An arginine on a loop of fibroblast growth factor 2, just past a strand ending in a pair of glutamates, marked the site addressed by this antibody Fv. Every structure and outcome described here was computed, and none was measured.

Target sequence: MAASGITSLPALPEDGGAAFPPGHFKDPKRLYCKNGGFFLRIHPDGRVDGVREKSDPHVKLQLQAEERGVVSIKGVCANRYLAMKEDGRLLASKCVTEECFFFERLESNNYNTYRSRKYSSWYVALKRTGQYKLGSKTGPGQKAILFLPMSAKS

Starting heavy chain (HC) and light chain (LC): VH: DVQLVESGGGLVQPGGSRKLSCAASGFDLSSFFLHWVRQAPEKGLEWVAYIGRTKYATYYADTVKGRFTISRDNPKNTLFLQMTSLRSEDTAMYYCARDTLVEEVQLYVMDVWGAGTTVTVSS VL: DIQLTQSPASLAVSLGQRVTISCRASESLIKYGYTDLQWYQQKPGQPPKLLIYAATYLQSGVPARFSGSGSGTDFSLNIHPVEEDDIAMYFCQQQRVPPDTFGGGTKLEIK

Here is the predicted structure of the unmutated complex.
Amino acid sequence: MAASGITSLPALPEDGGAAFPPGHFKDPKRLYCKNGGFFLRIHPDGRVDGVREKSDPHVKLQLQAEERGVVSIKGVCANRYLAMKEDGRLLASKCVTEECFFFERLESNNYNTYRSRKYSSWYVALKRTGQYKLGSKTGPGQKAILFLPMSAKS
Amino acid sequence: DVQLVESGGGLVQPGGSRKLSCAASGFDLSSFFLHWVRQAPEKGLEWVAYIGRTKYATYYADTVKGRFTISRDNPKNTLFLQMTSLRSEDTAMYYCARDTLVEEVQLYVMDVWGAGTTVTVSS
Amino acid sequence: DIQLTQSPASLAVSLGQRVTISCRASESLIKYGYTDLQWYQQKPGQPPKLLIYAATYLQSGVPARFSGSGSGTDFSLNIHPVEEDDIAMYFCQQQRVPPDTFGGGTKLEIK
Repeated sequence: MAASGITSLPALPEDGGAAFPPGHFKDPKRLYCKNGGFFLRIHPDGRVDGVREKSDPHVKLQLQAEERGVVSIKGVCANRYLAMKEDGRLLASKCVTEECFFFERLESNNYNTYRSRKYSSWYVALKRTGQYKLGSKTGPGQKAILFLPMSAKS
Repeated sequence: DVQLVESGGGLVQPGGSRKLSCAASGFDLSSFFLHWVRQAPEKGLEWVAYIGRTKYATYYADTVKGRFTISRDNPKNTLFLQMTSLRSEDTAMYYCARDTLVEEVQLYVMDVWGAGTTVTVSS
Repeated sequence: DIQLTQSPASLAVSLGQRVTISCRASESLIKYGYTDLQWYQQKPGQPPKLLIYAATYLQSGVPARFSGSGSGTDFSLNIHPVEEDDIAMYFCQQQRVPPDTFGGGTKLEIK
């Protein structure tokens, strides 16, 4: 089944408005979680959490269009792809796999959600503590799944 | 001078196999998602297959699922359609088309099409 | 699957006339605030050519005598004034929900 066609309108204007071909790396982003104000962080060892410091080098992420409305999320410094595992853990993998694909959806409040393509009921989420939320505990309507993509070029 | 050129069509017997190619020039194929679309003689257009950036993003029409395989060779700037177990109903002009994001509306469109290659399945 | 029903199946008009081709979708084509409905022109012996995207947006290089309208489930392609070069098949297409589907086509001829 092809992807739902989820897109992220707020992320595109920050890149200077020019159209990017599908499959090309976009400028790096920070993903700001509404729940507690943490930026999603991918560590060099593959751990995933949140931090409030926007200057932390590990919050710099590259979102890559993989198909219509589906992205992979790579930590630029860690050179690892965010993955949702079958037990709901978030970690970052050196290699792209099907677990690295997320539906990107613009919600009515102008935040995005990132929903696992493989485990399609589960979302990327951060708790108010800055730790990631286990995918099996996520669902629509939670503040924890809402992310605002922000330019990380500067 | 953006262009897609299909090749590999021809006459094939029922149950046979054929591999179609679609060569891109004037742009980098790896930056785009891609389709195969077919048109039987004197008929409408039927979407056949879609490939995203990687092989993990492939999709097929029910009419060809299990028999056709879409693939891409980005270094060679080429898209492929491997067809097996061909039936008379597969007789058509086969087009490749590139899938381009139009950012202002956040939709994908098939903005560039090849000229097509004909596959005829006849006993 | 989303069905797209075009009407008429064919028509013949005089040069300079207005043509309206209808496309009806079996369900809404709205996707994230935009309508996922395209129009293609296919001249004899040629591949399809994109004319209109998102129901109403004119593709670059397409003459302004082509226009699209509609929302939700009911859409129209308008051609005015019709020229000899417009002899073709016209197809609507949706990509809102896989699989991608096309309308059955409308053949335009000049009297």

Numbering is sequential along each chain, and residues without an HC or LC label belong to the target. At the start, the arginine, R68, formed salt bridges with HC D99 and LC D100, while the second HC loop lay along E66 and E67. Each variant was made from the best design so far, the working design, and compared with it.

The first variant combined HC A57S, HC L101Y and HC E103Q. The alanine had rested against E67 and the glutamate against A19, while the leucine had no stable partner. The modelled interface improved, and all three swaps entered the working design. In a shifted pose, HC S57 hydrogen-bonded to E67 and R117, HC Y101 lay against P21, and HC Q103 left A19. A small hydroxyl plausibly suits that charged spot, though the credit cannot be divided.

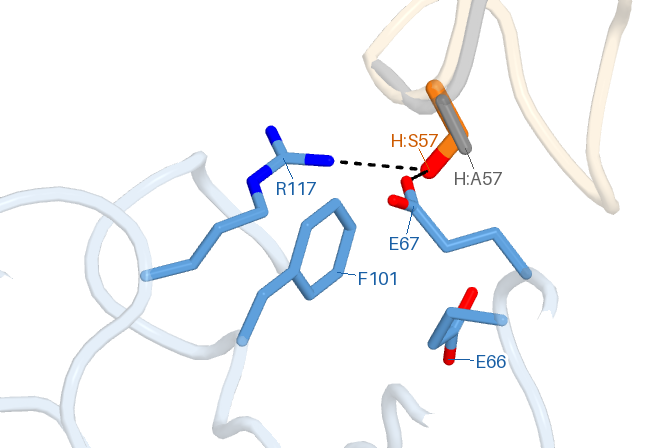
HC A57S beside E66, E67, F101 and R117, with the old side chain gray, the new one orange and target residues blue. Throughout, dashed lines are the polar contacts of just the one model drawn; the text follows the consensus of the predictions, so the two can differ.

HC S31D and HC F32Y replaced residues with no lasting contact, while LC Q95G removed a glutamine hydrogen-bonded to R68. The prediction was essentially unchanged, and the working design stood. The new HC residues only grazed P22, and the glycine brushed R68, suggesting that the glutamine's bond was dispensable in this combination.

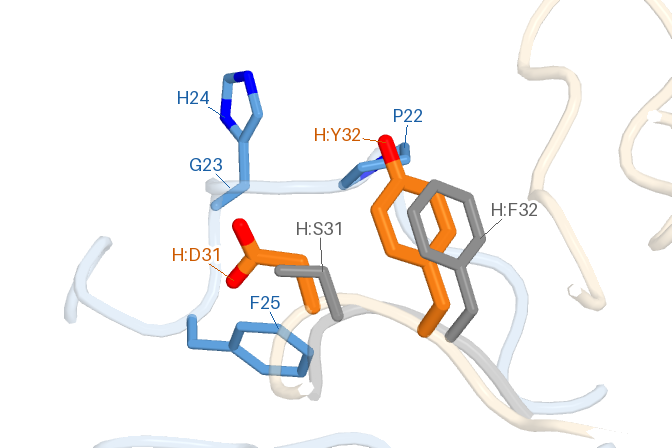
HC S31D and HC F32Y near P22, G23, H24 and F25.

Next came HC T100K, LC G33R and LC P98M, where only the glycine had touched the target, faintly, at M1. This variant came out ahead in the prediction and became the working design. HC K100 skimmed A18, LC M98 skimmed R68, and LC R33 found no steady partner, which explains little. The gain may lie in the adjusted pose: LC Y32 met L106 and LC Q95 made a backbone hydrogen bond with R68, although HC H35 lost its bond to that arginine.

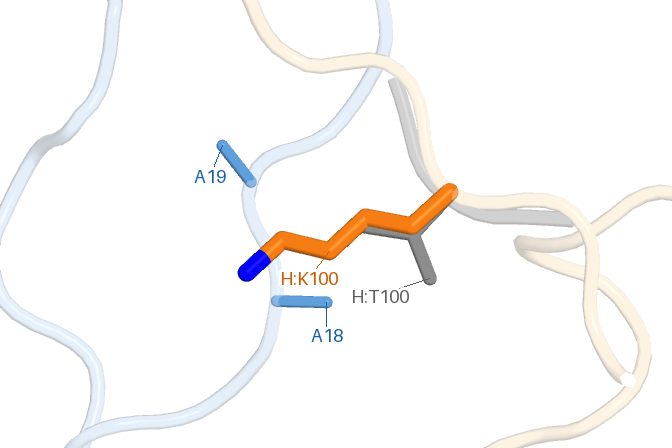
HC T100K near A18 and A19, with the old binder laid onto the new pose.

HC S31R, HC F33P and HC Y108E changed a serine touching F20, a ring spanning A65, E66 and E67, and a tyrosine against R68. The modelled interface deteriorated sharply. HC E108 still met R68, but HC R31 only brushed P21 and H24, HC P33 scarcely reached E66, and HC R53 lost its salt bridge to E66. Losing the broad aromatic cover over the strand was a likely contributor.

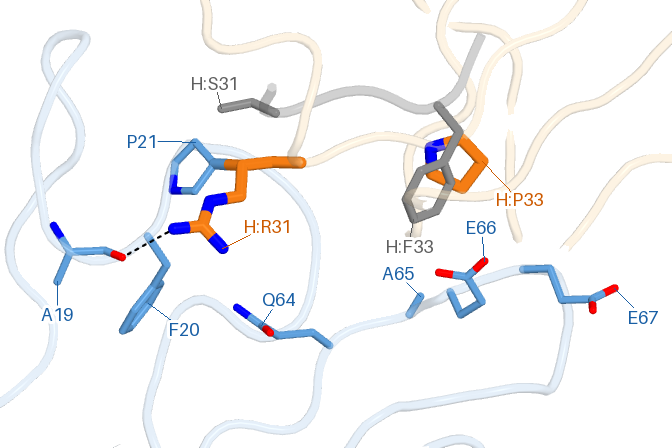
HC S31R and HC F33P with A19 to P21 and Q64 to E67.

HC Y50F removed a hydroxyl from a residue that lay against E67 and R68 and hydrogen-bonded to the R68 backbone. With it came HC Y56K, at a ring against E98 and F101, and HC S57Y, at the serine bonded to E67. The predicted effect was strongly negative. No reliable pose emerged, so lost hydrogen bonds and crowding at HC 57 are only possible causes.

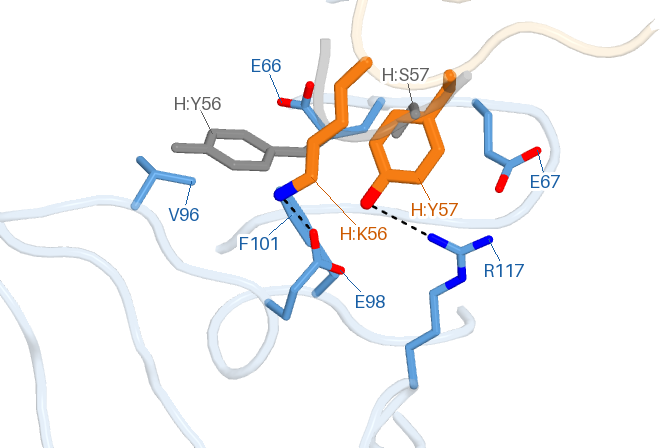
HC S57Y and HC Y56K with E66, E67, V96, E98, F101 and R117.

HC Y56F revisited the ring against E98 and F101, alongside HC T58V, at a position with no stable contact, and LC Y32G, at the tyrosine touching L106. The variant finished about level in the prediction and was not kept. HC F56 retained its neighbours and the backbone hydrogen bond to R117, and added V96, while the other new residues held no contact. Both the HC Y56 hydroxyl and the L106 contact seemed expendable.

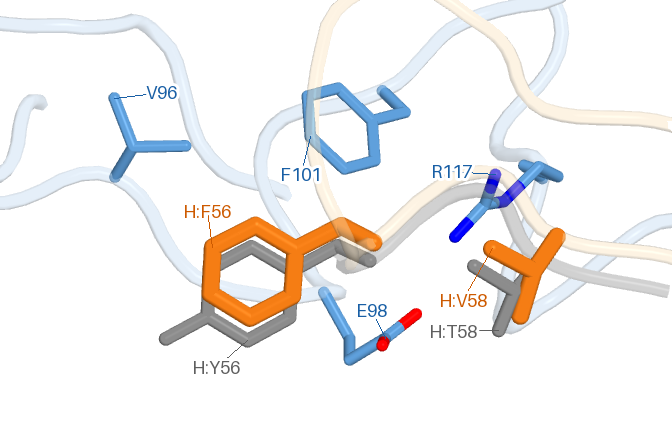
HC Y56F and HC T58V with V96, E98, F101 and R117.

HC F33R and HC Y56M replaced the rings over the strand and against F101, and HC R53K altered the salt-bridge partner of E66. This variant fell far behind in the prediction, with no trustworthy placement. Positive charge near the glutamates was apparently not enough, perhaps because flexible chains could not reproduce the flat aromatic surfaces.

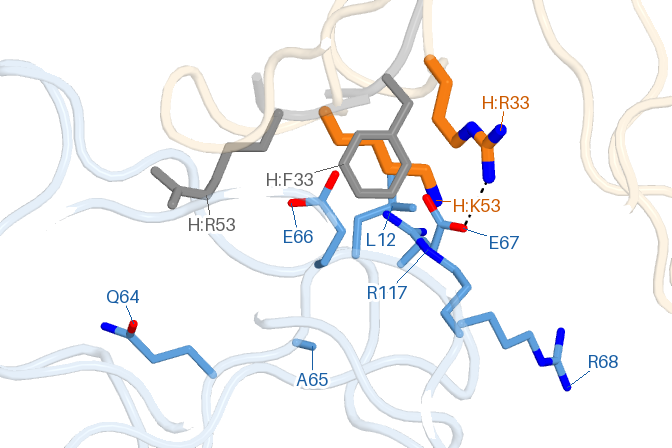
HC F33R and HC R53K with L12, Q64 to R68, and R117.

HC F32W enlarged a ring touching A18, HC Y59Q replaced a tyrosine hydrogen-bonded to E67, and HC R98L changed an arginine with no steady target contact. The modelled interface deteriorated. The tryptophan reached P21 and the leucine stayed unengaged, but HC Q59 hardly met E67, and HC Y50 lost its packing against R68. Glutamine probably lacked the reach and rigidity of tyrosine.

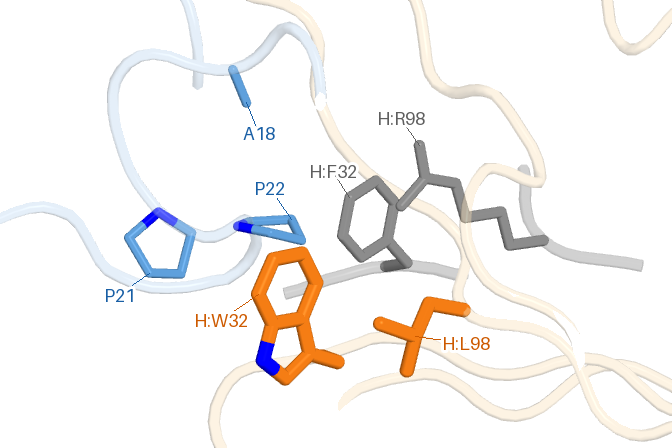
HC F32W and HC R98L with A18, P21 and P22.

HC S31K, HC R53K and HC S57Q altered the contacts with F20, E66 and E67, respectively. The prediction put this variant far behind and offered no dependable pose. Glutamine can hydrogen-bond but may have been too long for the serine's place, and either lysine could share the blame.

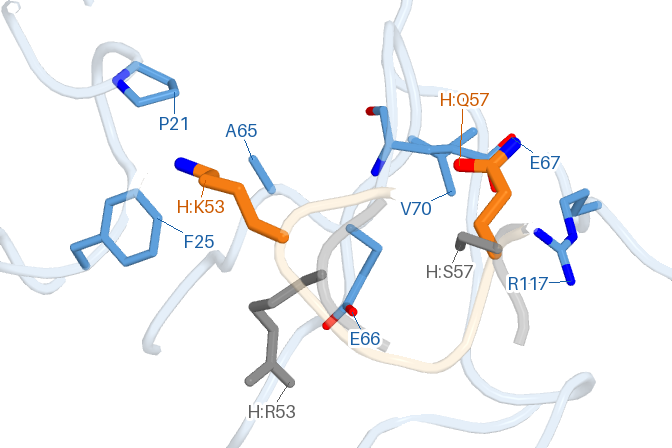
HC R53K and HC S57Q with P21, F25, A65 to E67, V70 and R117, the variant laid onto the earlier design's pose.

HC K100W and LC M98D changed residues that had skimmed A18 and R68, and HC Y101F changed the ring against P21. The predicted effect was negative. HC W100 settled against P21 and P22, HC F101 moved to A65, and LC D98 formed no salt bridge with R68. The shift cost LC Q95 its backbone bond to R68 while HC H35 regained a bond there, so the contacts gave no clear explanation.

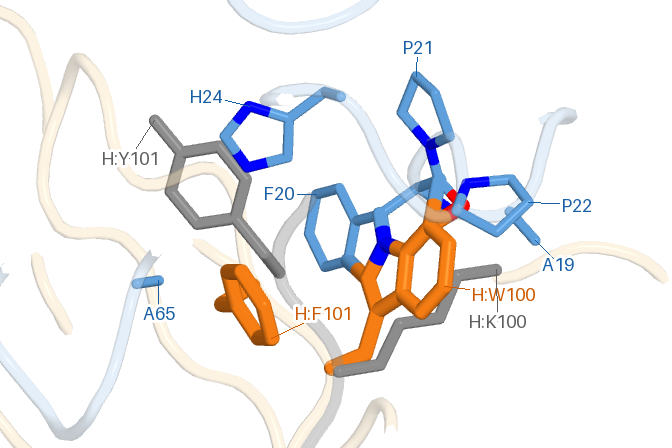
HC Y101F and HC K100W with A19 to P22, H24 and A65, the old binder laid onto the new pose.

HC F33L, HC Y50D and HC K100E replaced the ring over the strand, the tyrosine bonded to the R68 backbone and the lysine near A18. Here the modelled interface deteriorated severely. The leucine slid toward E67 and R68, HC E100 had no stable contact, and HC D50 sat close to the like charge of E67. Repulsion may have helped displace the loop, since HC R53 lost its salt bridge and HC S57 its bond to E67.

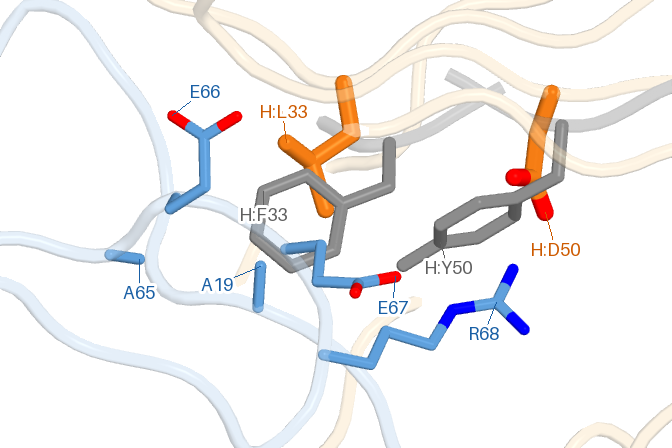
HC F33L and HC Y50D with A19 and A65 to R68.

HC F33L was then combined with HC G52D, at a glycine just touching E66 and E67, and HC Y59E, at a tyrosine bonded to E67. A large negative effect was predicted, and no pose was convincing. Carboxylates facing those glutamates would be expected to repel them, compounding the loss of the rings.

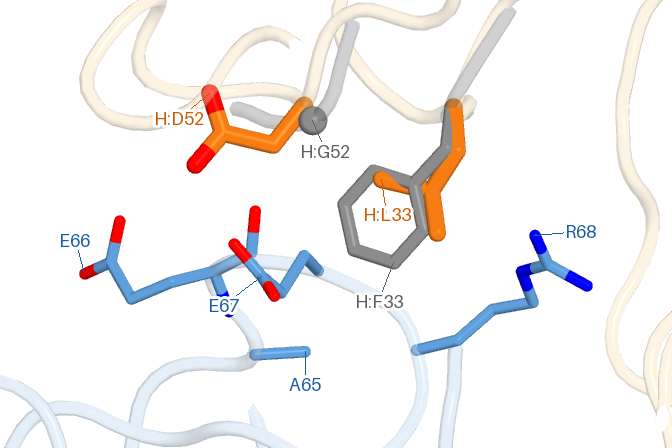
HC F33L and HC G52D with A65 to R68, the variant laid onto the earlier design's pose.

HC S57D, HC Y108R and LC M98W replaced the serine bonded to E67, the tyrosine against R68 and the methionine brushing R68. The result trailed far behind in the prediction, without a reliable placement. Like charges were a plausible cause, with aspartate introduced beside E67 and arginine beside R68.

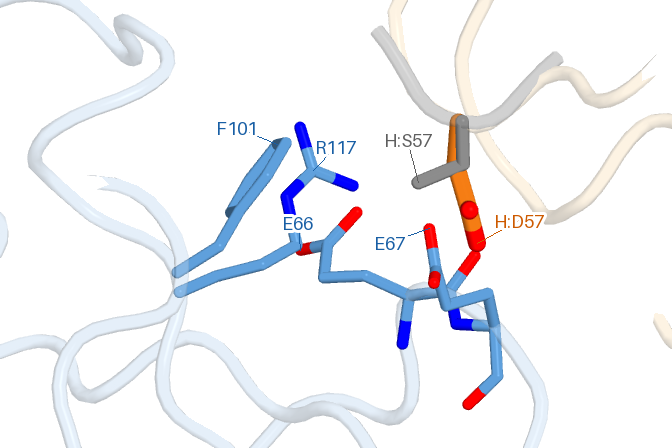
HC S57D with E66, E67, F101 and R117, the variant laid onto the earlier design's pose.

HC F33W, HC Y50P and HC S57T all changed residues lying against E67. The predicted effect was heavily negative, and the pose remained uncertain. Proline removed a ring and its hydroxyl and may have distorted the backbone, so the milder tryptophan and threonine swaps could not be judged separately.

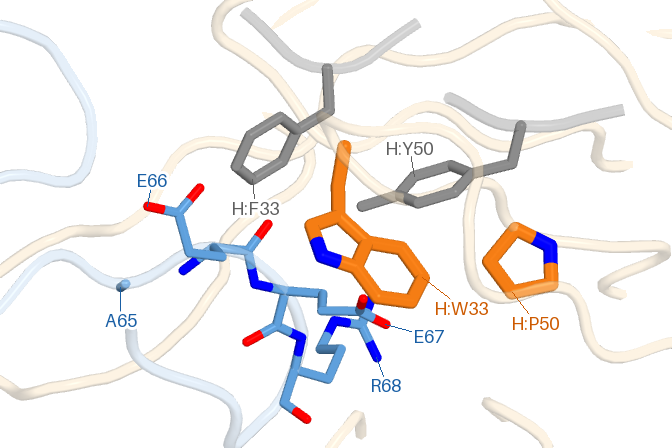
HC F33W and HC Y50P with A65 to R68.

HC S31I and HC Q103A changed residues touching F20 and P22, while HC R53I removed the arginine salt-bridged to E66. The modelled interface held about steady, and the working design stayed. Both isoleucines lay against F20, the alanine kept P22, and HC I53 preserved the backbone-to-backbone hydrogen bond with E66. Hydrophobic packing and a new backbone bond between HC T54 and E66 may have offset the missing salt bridge.

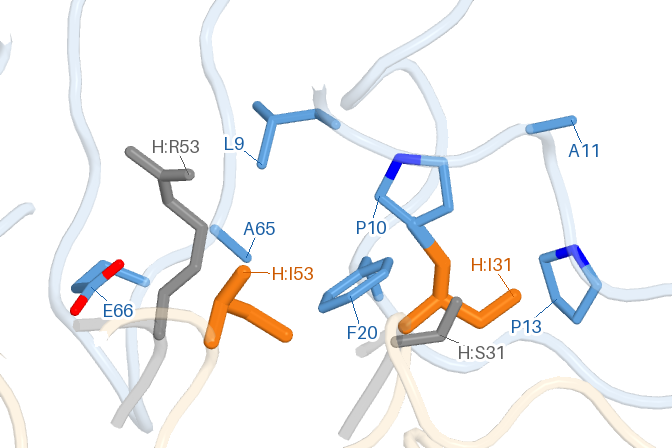
HC R53I and HC S31I with L9, P10, A11, P13, F20, A65 and E66.

HC S57I and HC Y59V removed hydroxyls bonded to E67, and LC D100P removed a salt-bridge partner of R68. The modelled interface deteriorated greatly. HC I57 nestled among E66, E67, F101 and R117, but the valine and proline lost touch with the target, and HC Y56 lost its backbone bond to R117. Nonpolar packing probably could not repay the charged residues for their lost partners.

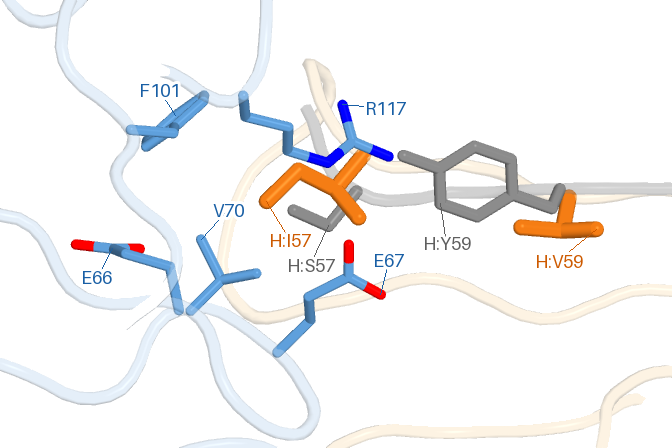
HC S57I and HC Y59V with E66, E67, V70, F101 and R117.

HC R53T, HC Y56I and LC M98S replaced the arginine paired with E66, the ring against E98 and F101, and the methionine near R68. The variant came out far behind in the prediction. HC T53 hydrogen-bonded to E66 and the A65 backbone, and LC S98 lost contact. HC I56 packed as phenylalanine had but lacked the backbone bond to R117, and HC S57 left E67, suggesting that a ring at HC 56 helps seat the loop.

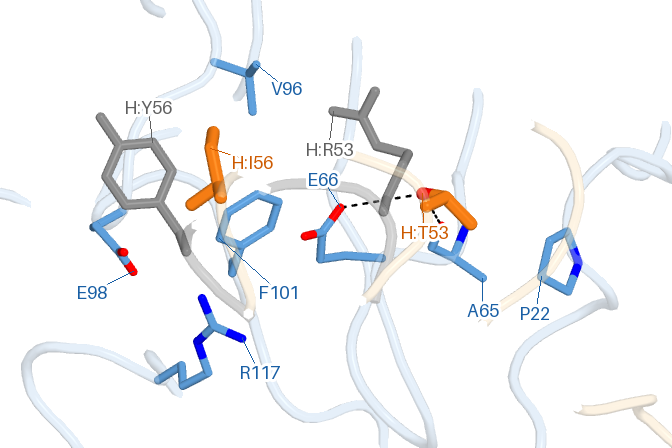
HC Y56I and HC R53T with P22, A65, E66, V96, E98, F101 and R117, the old binder laid onto the new pose.

The best design overall was the third variant, carrying HC A57S, HC T100K, HC L101Y, HC E103Q, LC G33R and LC P98M. It came out far ahead of the start in the prediction, with a confidently modelled interface.

Final sequences: VH: DVQLVESGGGLVQPGGSRKLSCAASGFDLSSFFLHWVRQAPEKGLEWVAYIGRTKYSTYYADTVKGRFTISRDNPKNTLFLQMTSLRSEDTAMYYCARDKYVQEVQLYVMDVWGAGTTVTVSS VL: DIQLTQSPASLAVSLGQRVTISCRASESLIKYRYTDLQWYQQKPGQPPKLLIYAATYLQSGVPARFSGSGSGTDFSLNIHPVEEDDIAMYFCQQQRVMPDTFGGGTKLEIK

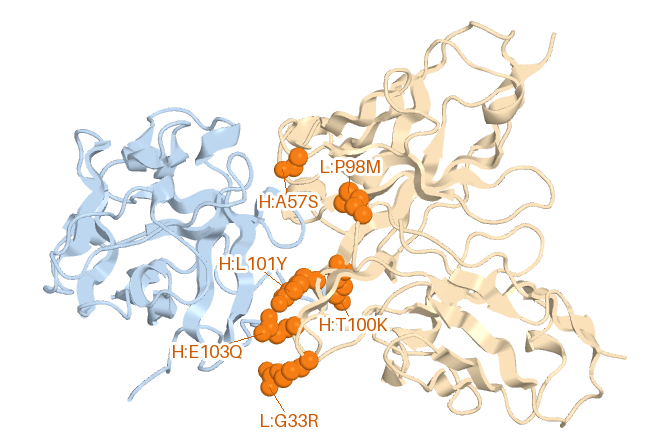
The whole final complex, with the target pale blue, the binder pale orange and side chains that differ from the start as orange spheres.

The predictions favored a binder built around E66, E67 and R68, although every swap came in a group and single-position preferences remain inferences. For the glutamates, they favored phenylalanine at HC 33 over the strand, a small serine at HC 57 and tyrosine at HC 59 bonding to E67, and a backbone bond from HC 53 to E66, where arginine or, in one combination, isoleucine served. For R68, they favored tyrosines at HC 50 and HC 108 and the aspartates HC D99, which was never varied, and LC D100. Against E98 and F101, they favored an aromatic ring at HC 56, with or without a hydroxyl. HC 31, HC 103 and LC 32 looked more tolerant. The changes to avoid were acids facing E66 and E67, positive charge beside R68, anything larger than serine at HC 57, and loss of the central rings.